Side-chain changes in a minibinder against Ferrimonas FliL

The starting design was a helical minibinder of 84 residues, modelled against the flagellar protein FliL from Ferrimonas.

Target sequence: MHSQGSNRKQLTRSLVILAAVAGGSYWAGTQTAQWWQQDDQRTAMTPAAHFHKLDRFVISIPGEQYQHYVQLELAIKSESAEFSDVLTQAEPLVRNGLMHLFSKKHYEELSQLQDLNGLQNEVKVLLADTLQRNGYPNQIDEVLFTRLVVQ

Starting binder sequence: SEEGEILARSAFMLIVSDMNYFKGQIRRSDPEGAREVQRLLDETVPAALEAIDAEDPERLFRVVEEAFRRLRGIKRAVAARAAA

Structure prediction before any mutation:
Amino acid sequence: MHSQGSNRKQLTRSLVILAAVAGGSYWAGTQTAQWWQQDDQRTAMTPAAHFHKLDRFVISIPGEQYQHYVQLELAIKSESAEFSDVLTQAEPLVRNGLMHLFSKKHYEELSQLQDLNGLQNEVKVLLADTLQRNGYPNQIDEVLFTRLVVQ
Amino acid sequence: SEEGEILARSAFMLIVSDMNYFKGQIRRSDPEGAREVQRLLDETVPAALEAIDAEDPERLFRVVEEAFRRLRGIKRAVAARAAA
Repeated sequence: MHSQGSNRKQLTRSLVILAAVAGGSYWAGTQTAQWWQQDDQRTAMTPAAHFHKLDRFVISIPGEQYQHYVQLELAIKSESAEFSDVLTQAEPLVRNGLMHLFSKKHYEELSQLQDLNGLQNEVKVLLADTLQRNGYPNQIDEVLFTRLVVQ
Repeated sequence: SEEGEILARSAFMLIVSDMNYFKGQIRRSDPEGAREVQRLLDETVPAALEAIDAEDPERLFRVVEEAFRRLRGIKRAVAARAAA
């Protein structure tokens, strides 16, 4: 590699990578343990979080040579136990919004999902907007994908 | 429990996403590291699917935790090679 004019960039990038790996590895190990502990503590000590599963969606997406199918399962985290009723009533709107969002995705983007958090946020924003435009309360705290299979 | 299954499957989705992201980042600069990530994917996904089919979220969490640990090791090796 180079002792070229990029030495300071290389050292800076290497330090960032090392810090991210070391911090990420330590943080990941700590977060995994905290994650189990936080779930236990949250169940015992904080307001109950409610998880609302949606029925599996099957969405046709374009590919370069073939149409592909995406199987999507997700859960909505909410403080409202009653939010499942809202989601059931709004199911056709939710389905239509998801189909529209995913139909614009490229097959390779989904088959090698590299930014799950970004995609989950796109869905959260879409569902929030869909619910609000149609007179439903938006009580979504998180969107959690539990299945994403591209065929 | 249903909550445990949801959280375990969400964690599985997150680790697969992180593996694919990191593999993509290093594909040109460290192809050996990218192949290591691919091997980890090839081992992790079938084991996770077996745990999902068994409706065993504790087993799924263990598969995911092992995958995080191994990916961390690969990331450290890649960082060490980049610093050399």

All structures and outcomes here came from a structural model and remain plausible predictions, untested by experiment.

The binder lay with its first helix across the target's strands and a neighbouring loop. Binder Glu2, Glu3, Ile6 and Leu7 covered a patch formed by target Phe51, Lys53 and Ala75. Further along, binder Arg9 reached target Glu73 and Thr146, and binder Met13 sat between target Leu116 and the strand from Phe145 to Leu148. Binder Leu14, Ser17, Asn20 and Tyr21 lined the target stretch from Gln112 to Leu116. Elsewhere, binder Ala11 and Phe61 touched target Trp35 and Trp36, respectively. This design was the current lead at the outset.

The first candidate combined Arg9→Ile with Val63→Ile and was predicted to bind much more weakly. Arg9 had formed a salt bridge with target Glu73 and a hydrogen bond to the backbone of target Thr146, despite the like charge of target Arg147 nearby. An isoleucine side chain can make neither. Val63, in the third helix, had no consistent target contact, which made position 9 the likelier cause.

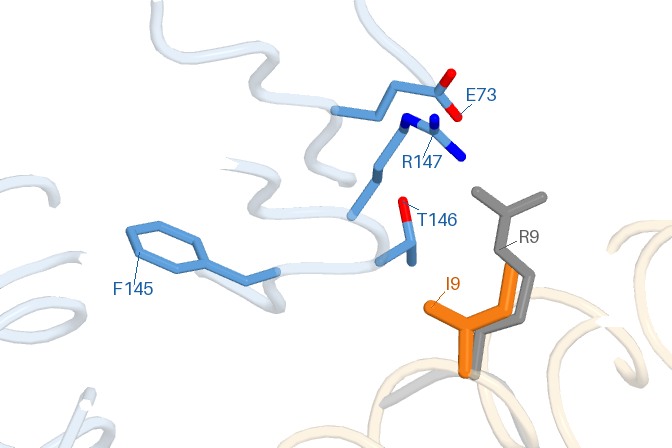
Arg9→Ile overlaid on the earlier pose near target Glu73, Thr146 and Arg147, with the old side chain gray, the new one orange and target residues blue. These views use one predicted model apiece and draw its polar contacts as dashes; a bond that most other predictions lack is treated as absent in the text.

Met13→Ile with Phe61→Arg also weakened predicted binding greatly, and the model could not place the binder reliably. Flexible Met13 had fitted against target Leu116, Phe145, Thr146, Arg147 and Leu148, a surface that shorter, branched isoleucine may fill poorly. However, arginine also replaced the ring that had met target Trp36, so neither change could be blamed alone.

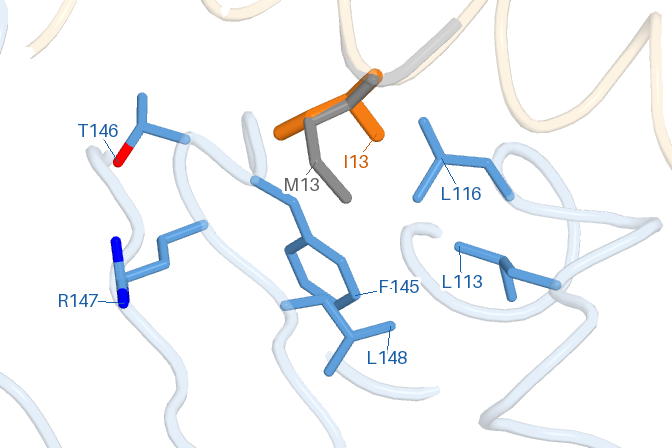
Met13→Ile overlaid on the earlier pose, with target Leu116 and Phe145 to Leu148.

With Ser17→Asn alone, the design was expected to bind far more weakly. Serine had hydrogen-bonded to the target backbone at Gln114 and Leu116. Asparagine is polar too, but its larger amide probably could not meet those backbone groups at the same spacing.

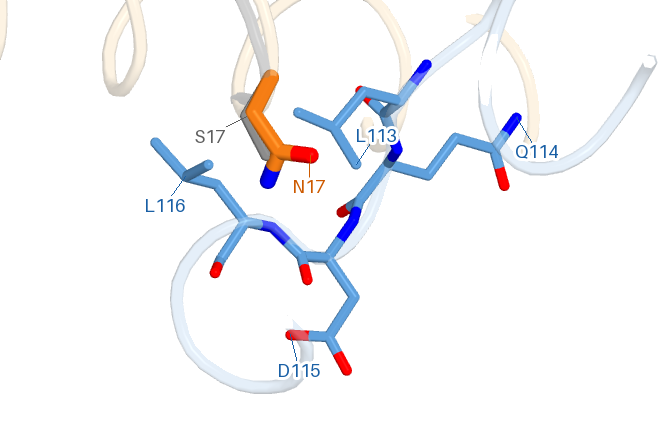
Ser17→Asn on the earlier pose, beside target Leu113 to Leu116.

Ser17→Gly together with Phe61→Ala brought a large drop in predicted binding. Glycine has no hydroxyl to offer the target backbone and tends to destabilize helices, while alanine offers target Trp36 much less surface than phenylalanine. Either loss could have mattered.

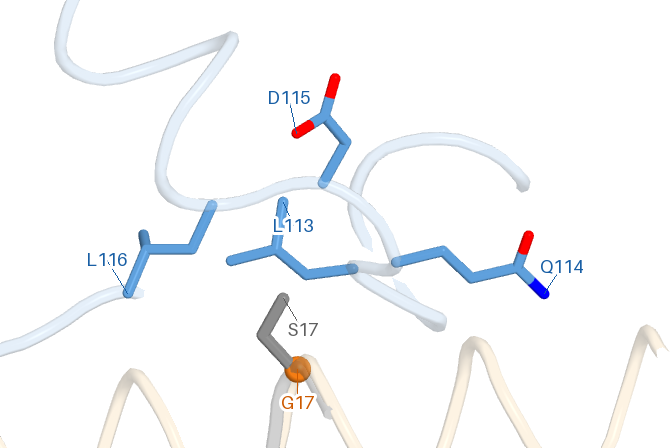
Ser17→Gly on the earlier pose, facing target Gln114 and Leu116.

The candidate carrying Ser17→Phe and Tyr21→Phe was modelled to bind much more weakly. A bulky ring at position 17 would forfeit serine's hydrogen bonds and probably crowd the target loop. Position 21, beside target Gln114, lost only a hydroxyl, though its share of the effect was not isolated.

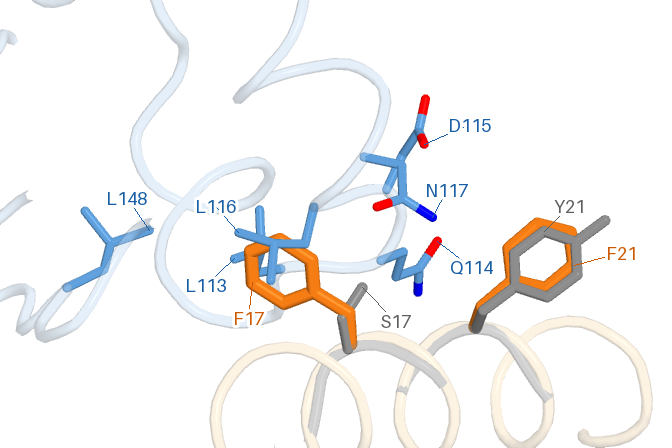
Ser17→Phe and Tyr21→Phe on the earlier pose, with target Leu113 to Asn117 and Leu148.

Ser17→Gln sharply weakened predicted binding, leaving no dependable placement of the binder. Glutamine can donate and accept hydrogen bonds, but it was probably too long for a spot where the helix ran so close to the target backbone.

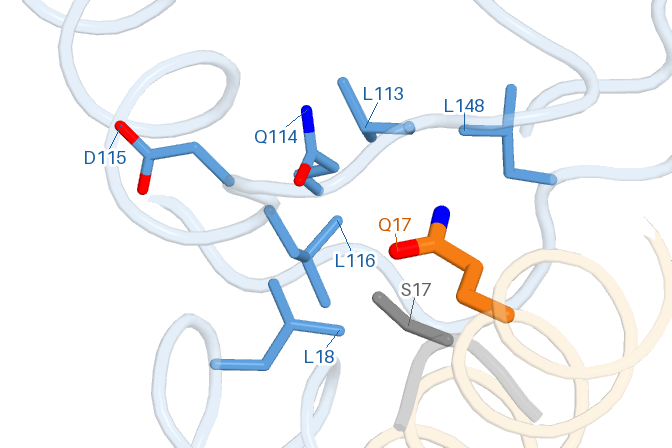
Ser17→Gln with target Leu18, Leu113 to Leu116 and Leu148.

After Tyr21→His, the design was predicted to bind about as tightly as the current lead, and the change was not kept. The binder shifted, but histidine rested against target Gln114 as tyrosine had. Either ring apparently served for that contact.

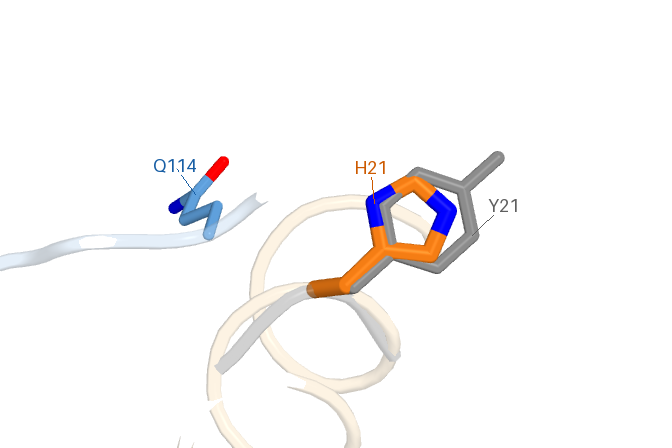
Tyr21→His beside target Gln114, with the old binder overlaid on the new pose.

Asn20→Asp was computed to make the design bind far more weakly. Asn20 had lain against target Gln112 and Gln114, with its backbone hydrogen-bonded to the latter. Aspartate has nearly the same shape, so the likely trouble was its negative charge or the loss of the amide's hydrogen-bond donor next to the loop.

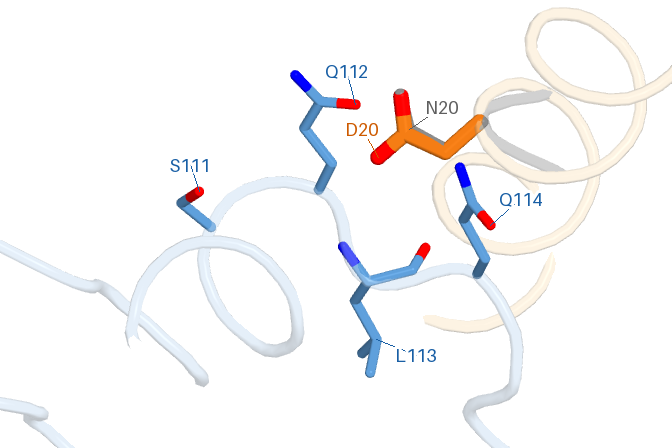
Asn20→Asp on the earlier pose, with target Ser111 to Gln114.

With Tyr21→Arg, the design was predicted to bind much more tightly. In a shifted pose, arginine kept the contact with target Gln114 and added a salt bridge to target Asp115. Neither tyrosine nor histidine had made that pairing, which suggested that a long, positively charged side chain explained the gain. This candidate became the current lead, and Arg21 was carried forward.

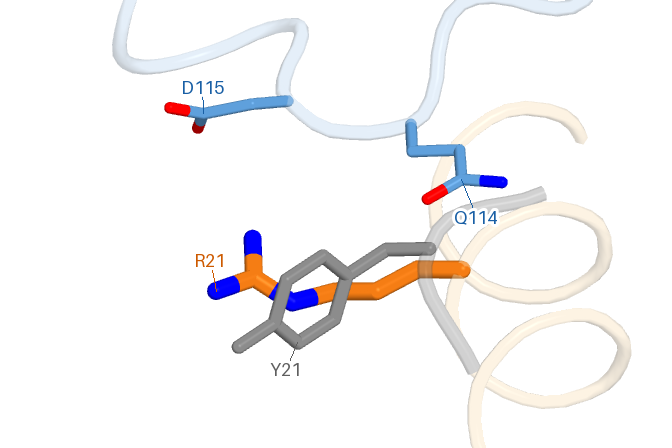
Tyr21→Arg with target Gln114 and Asp115.

Arg9→Leu with Gly24→Gln gave a candidate expected to bind far more weakly than the current lead. Leucine could not replace the salt bridge from Arg9 to target Glu73. Gly24 had only grazed target Gln114, and the effect of enlarging it could not be separated out.

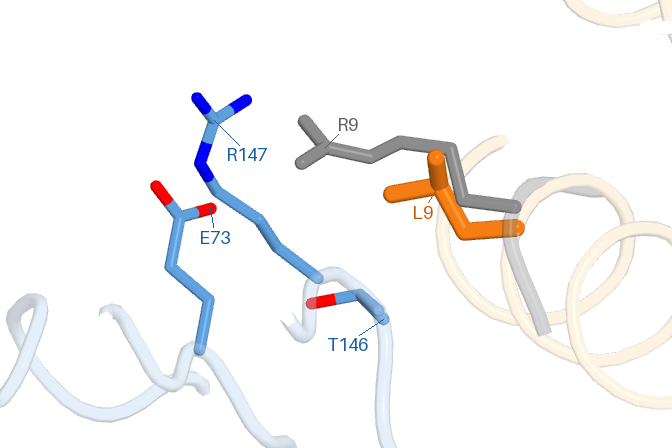
Arg9→Leu on the earlier pose, near target Glu73, Thr146 and Arg147.

Arg9→Ile, this time alone, caused a large loss of predicted binding. Replacing Arg9 was therefore enough to unsettle the modelled complex, even with Arg21 present. A short hydrophobic side chain apparently could not stand in for one that ran past target Thr146 and paired with target Glu73.

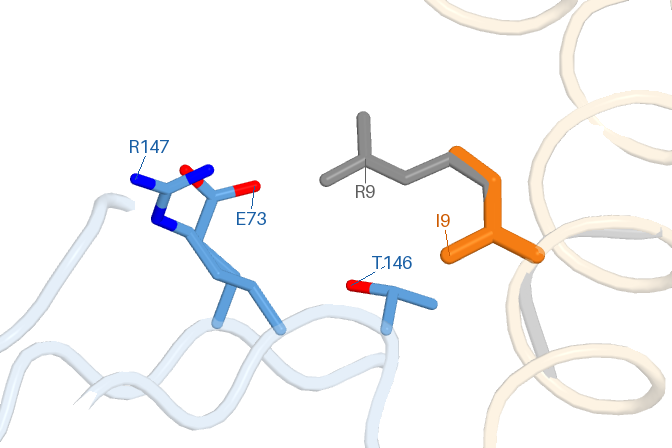
Arg9→Ile on the earlier pose, with target Glu73, Thr146 and Arg147.

When Ile6→Lys was paired with Ala11→Gly, the design was predicted to bind much more weakly. Ile6 had covered target Phe51 and Ala75, a nonpolar patch likely to suit a charged lysine poorly. Ala11 had no persistent target contact in the current lead, but glycine there may have loosened the helix.

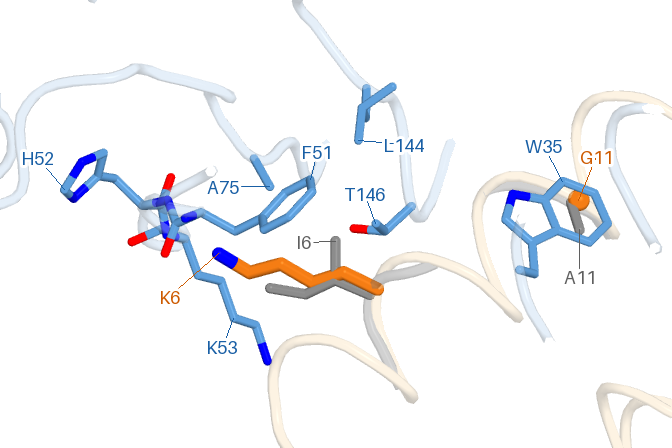
Ile6→Lys and Ala11→Gly on the earlier pose, with target Trp35, Phe51, Lys53 and Ala75.

Gly24→Tyr with Arg76→Tyr left predicted binding essentially unchanged. Tyr24 lay more fully against target Gln114, while position 76 still had no lasting contact. As the pose moved, binder Phe61 met target Trp36 and binder Phe68 met target Ser25. These added contacts brought no evident benefit, and neither change was kept.

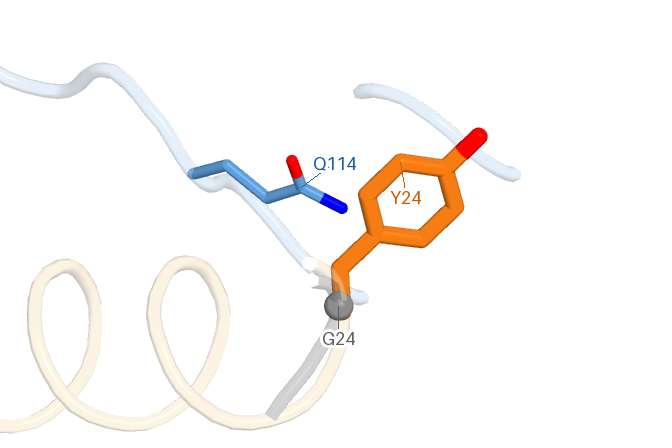
Gly24→Tyr beside target Gln114, with the old binder overlaid on the new pose.

A candidate with Leu7→Glu and Arg9→Ile was computed to bind far more weakly. Glutamate put a charge where leucine had touched target Phe51, a plausible penalty. Yet Arg9→Ile had already produced a large loss alone, so this said little about position 7.

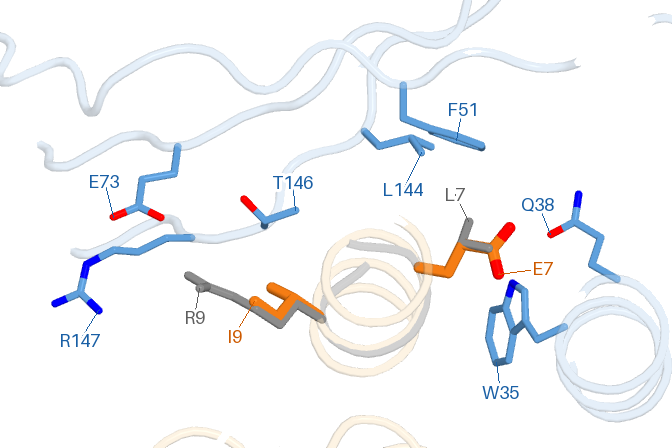
Leu7→Glu and Arg9→Ile on the earlier pose, with target Phe51, Glu73 and Thr146.

Gly4→Glu and Leu14→Gln together gave a design predicted to bind more tightly. The binder shifted, Glu4 brushed target Ile17, and Gln14 lay against target Leu116 as leucine had. These contacts did not clearly explain the gain. Replacing glycine may have steadied the helix, but neither change was tested alone. Both were carried forward into the current lead.

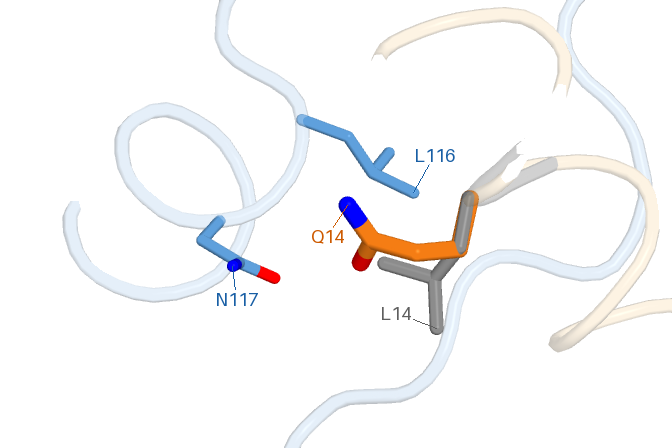
Leu14→Gln near target Leu116 and Asn117, with the old binder overlaid on the new pose.

With Val64→Phe, the design was expected to bind more weakly than the current lead. Neither residue at this third-helix position contacted the target consistently, yet the pose moved. Binder Ile6 reached target Thr146, binder Lys23 hydrogen-bonded to target Gln112, and binder Leu71 met target Trp27, but Arg9 lost its salt bridge to target Glu73. The larger ring may have altered the binder's own packing, with the lost bridge outweighing the additions.

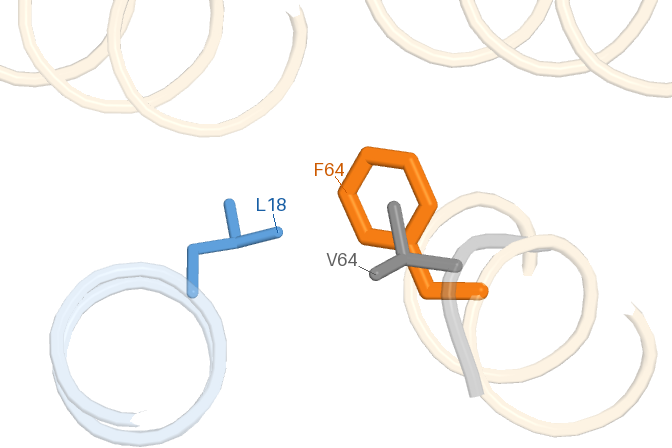
Val64→Phe and target Leu18, with the old binder overlaid on the new pose.

Ser17→Tyr made predicted binding much weaker. Serine had still been bonded to the target backbone at Gln114 and Leu116. Tyrosine also carries a hydroxyl, but at the far end of a ring that probably could not fit there.

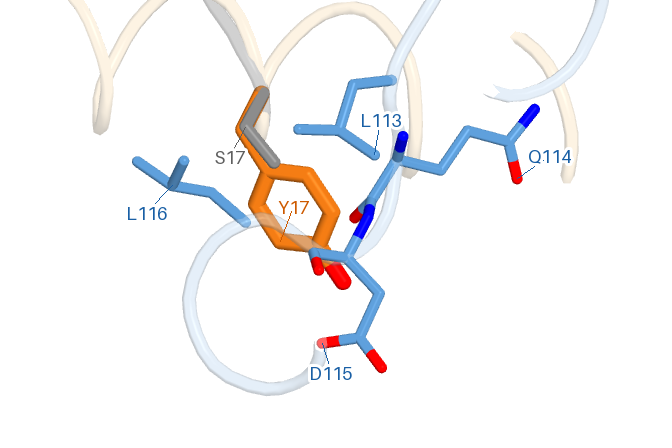
Ser17→Tyr on the earlier pose, beside target Leu113 to Leu116.

The best design overall carried Gly4→Glu, Leu14→Gln and Tyr21→Arg. It was predicted to bind much more tightly than the starting design, with a confidently modelled interface.

Final binder sequence: SEEEEILARSAFMQIVSDMNRFKGQIRRSDPEGAREVQRLLDETVPAALEAIDAEDPERLFRVVEEAFRRLRGIKRAVAARAAA

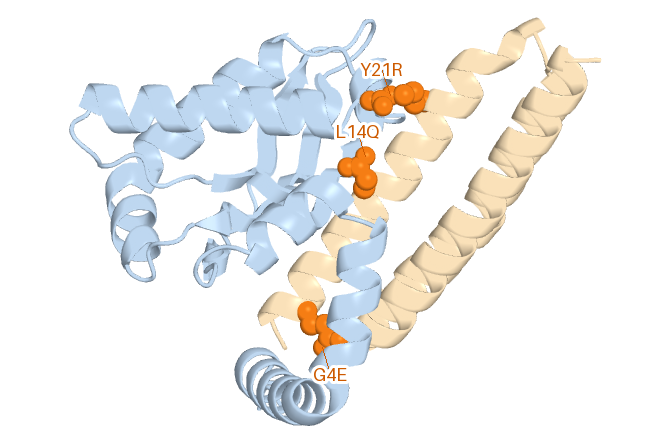
The whole final complex, with the target pale blue, the binder pale orange and side chains that differ from the start as orange spheres.

The predictions favored a binder whose first helix carried the interface. At one end, nonpolar Ile6 and Leu7 covered target Phe51, and in the middle, flexible Met13 lay between target Leu116 and the strand from Phe145 to Leu148, although these three were only changed alongside other positions. Single changes gave firmer support to Arg9 opposite target Glu73, small Ser17 bonded to the target backbone at Gln114 and Leu116, neutral Asn20 against the target loop, and Arg21 opposite target Asp115. In the final model, Asn20 and Arg21 also hydrogen-bonded to the target backbone at Leu113 and Gln114, respectively. Binder Glu4 and Gln14 were favored as a pair.

The predictions argued against hydrophobic replacements for Arg9, larger side chains at binder position 17, aspartate at 20 and phenylalanine at 64. Less certainly, they also argued against charges at binder positions 6 and 7 and new glycines in the binding helix.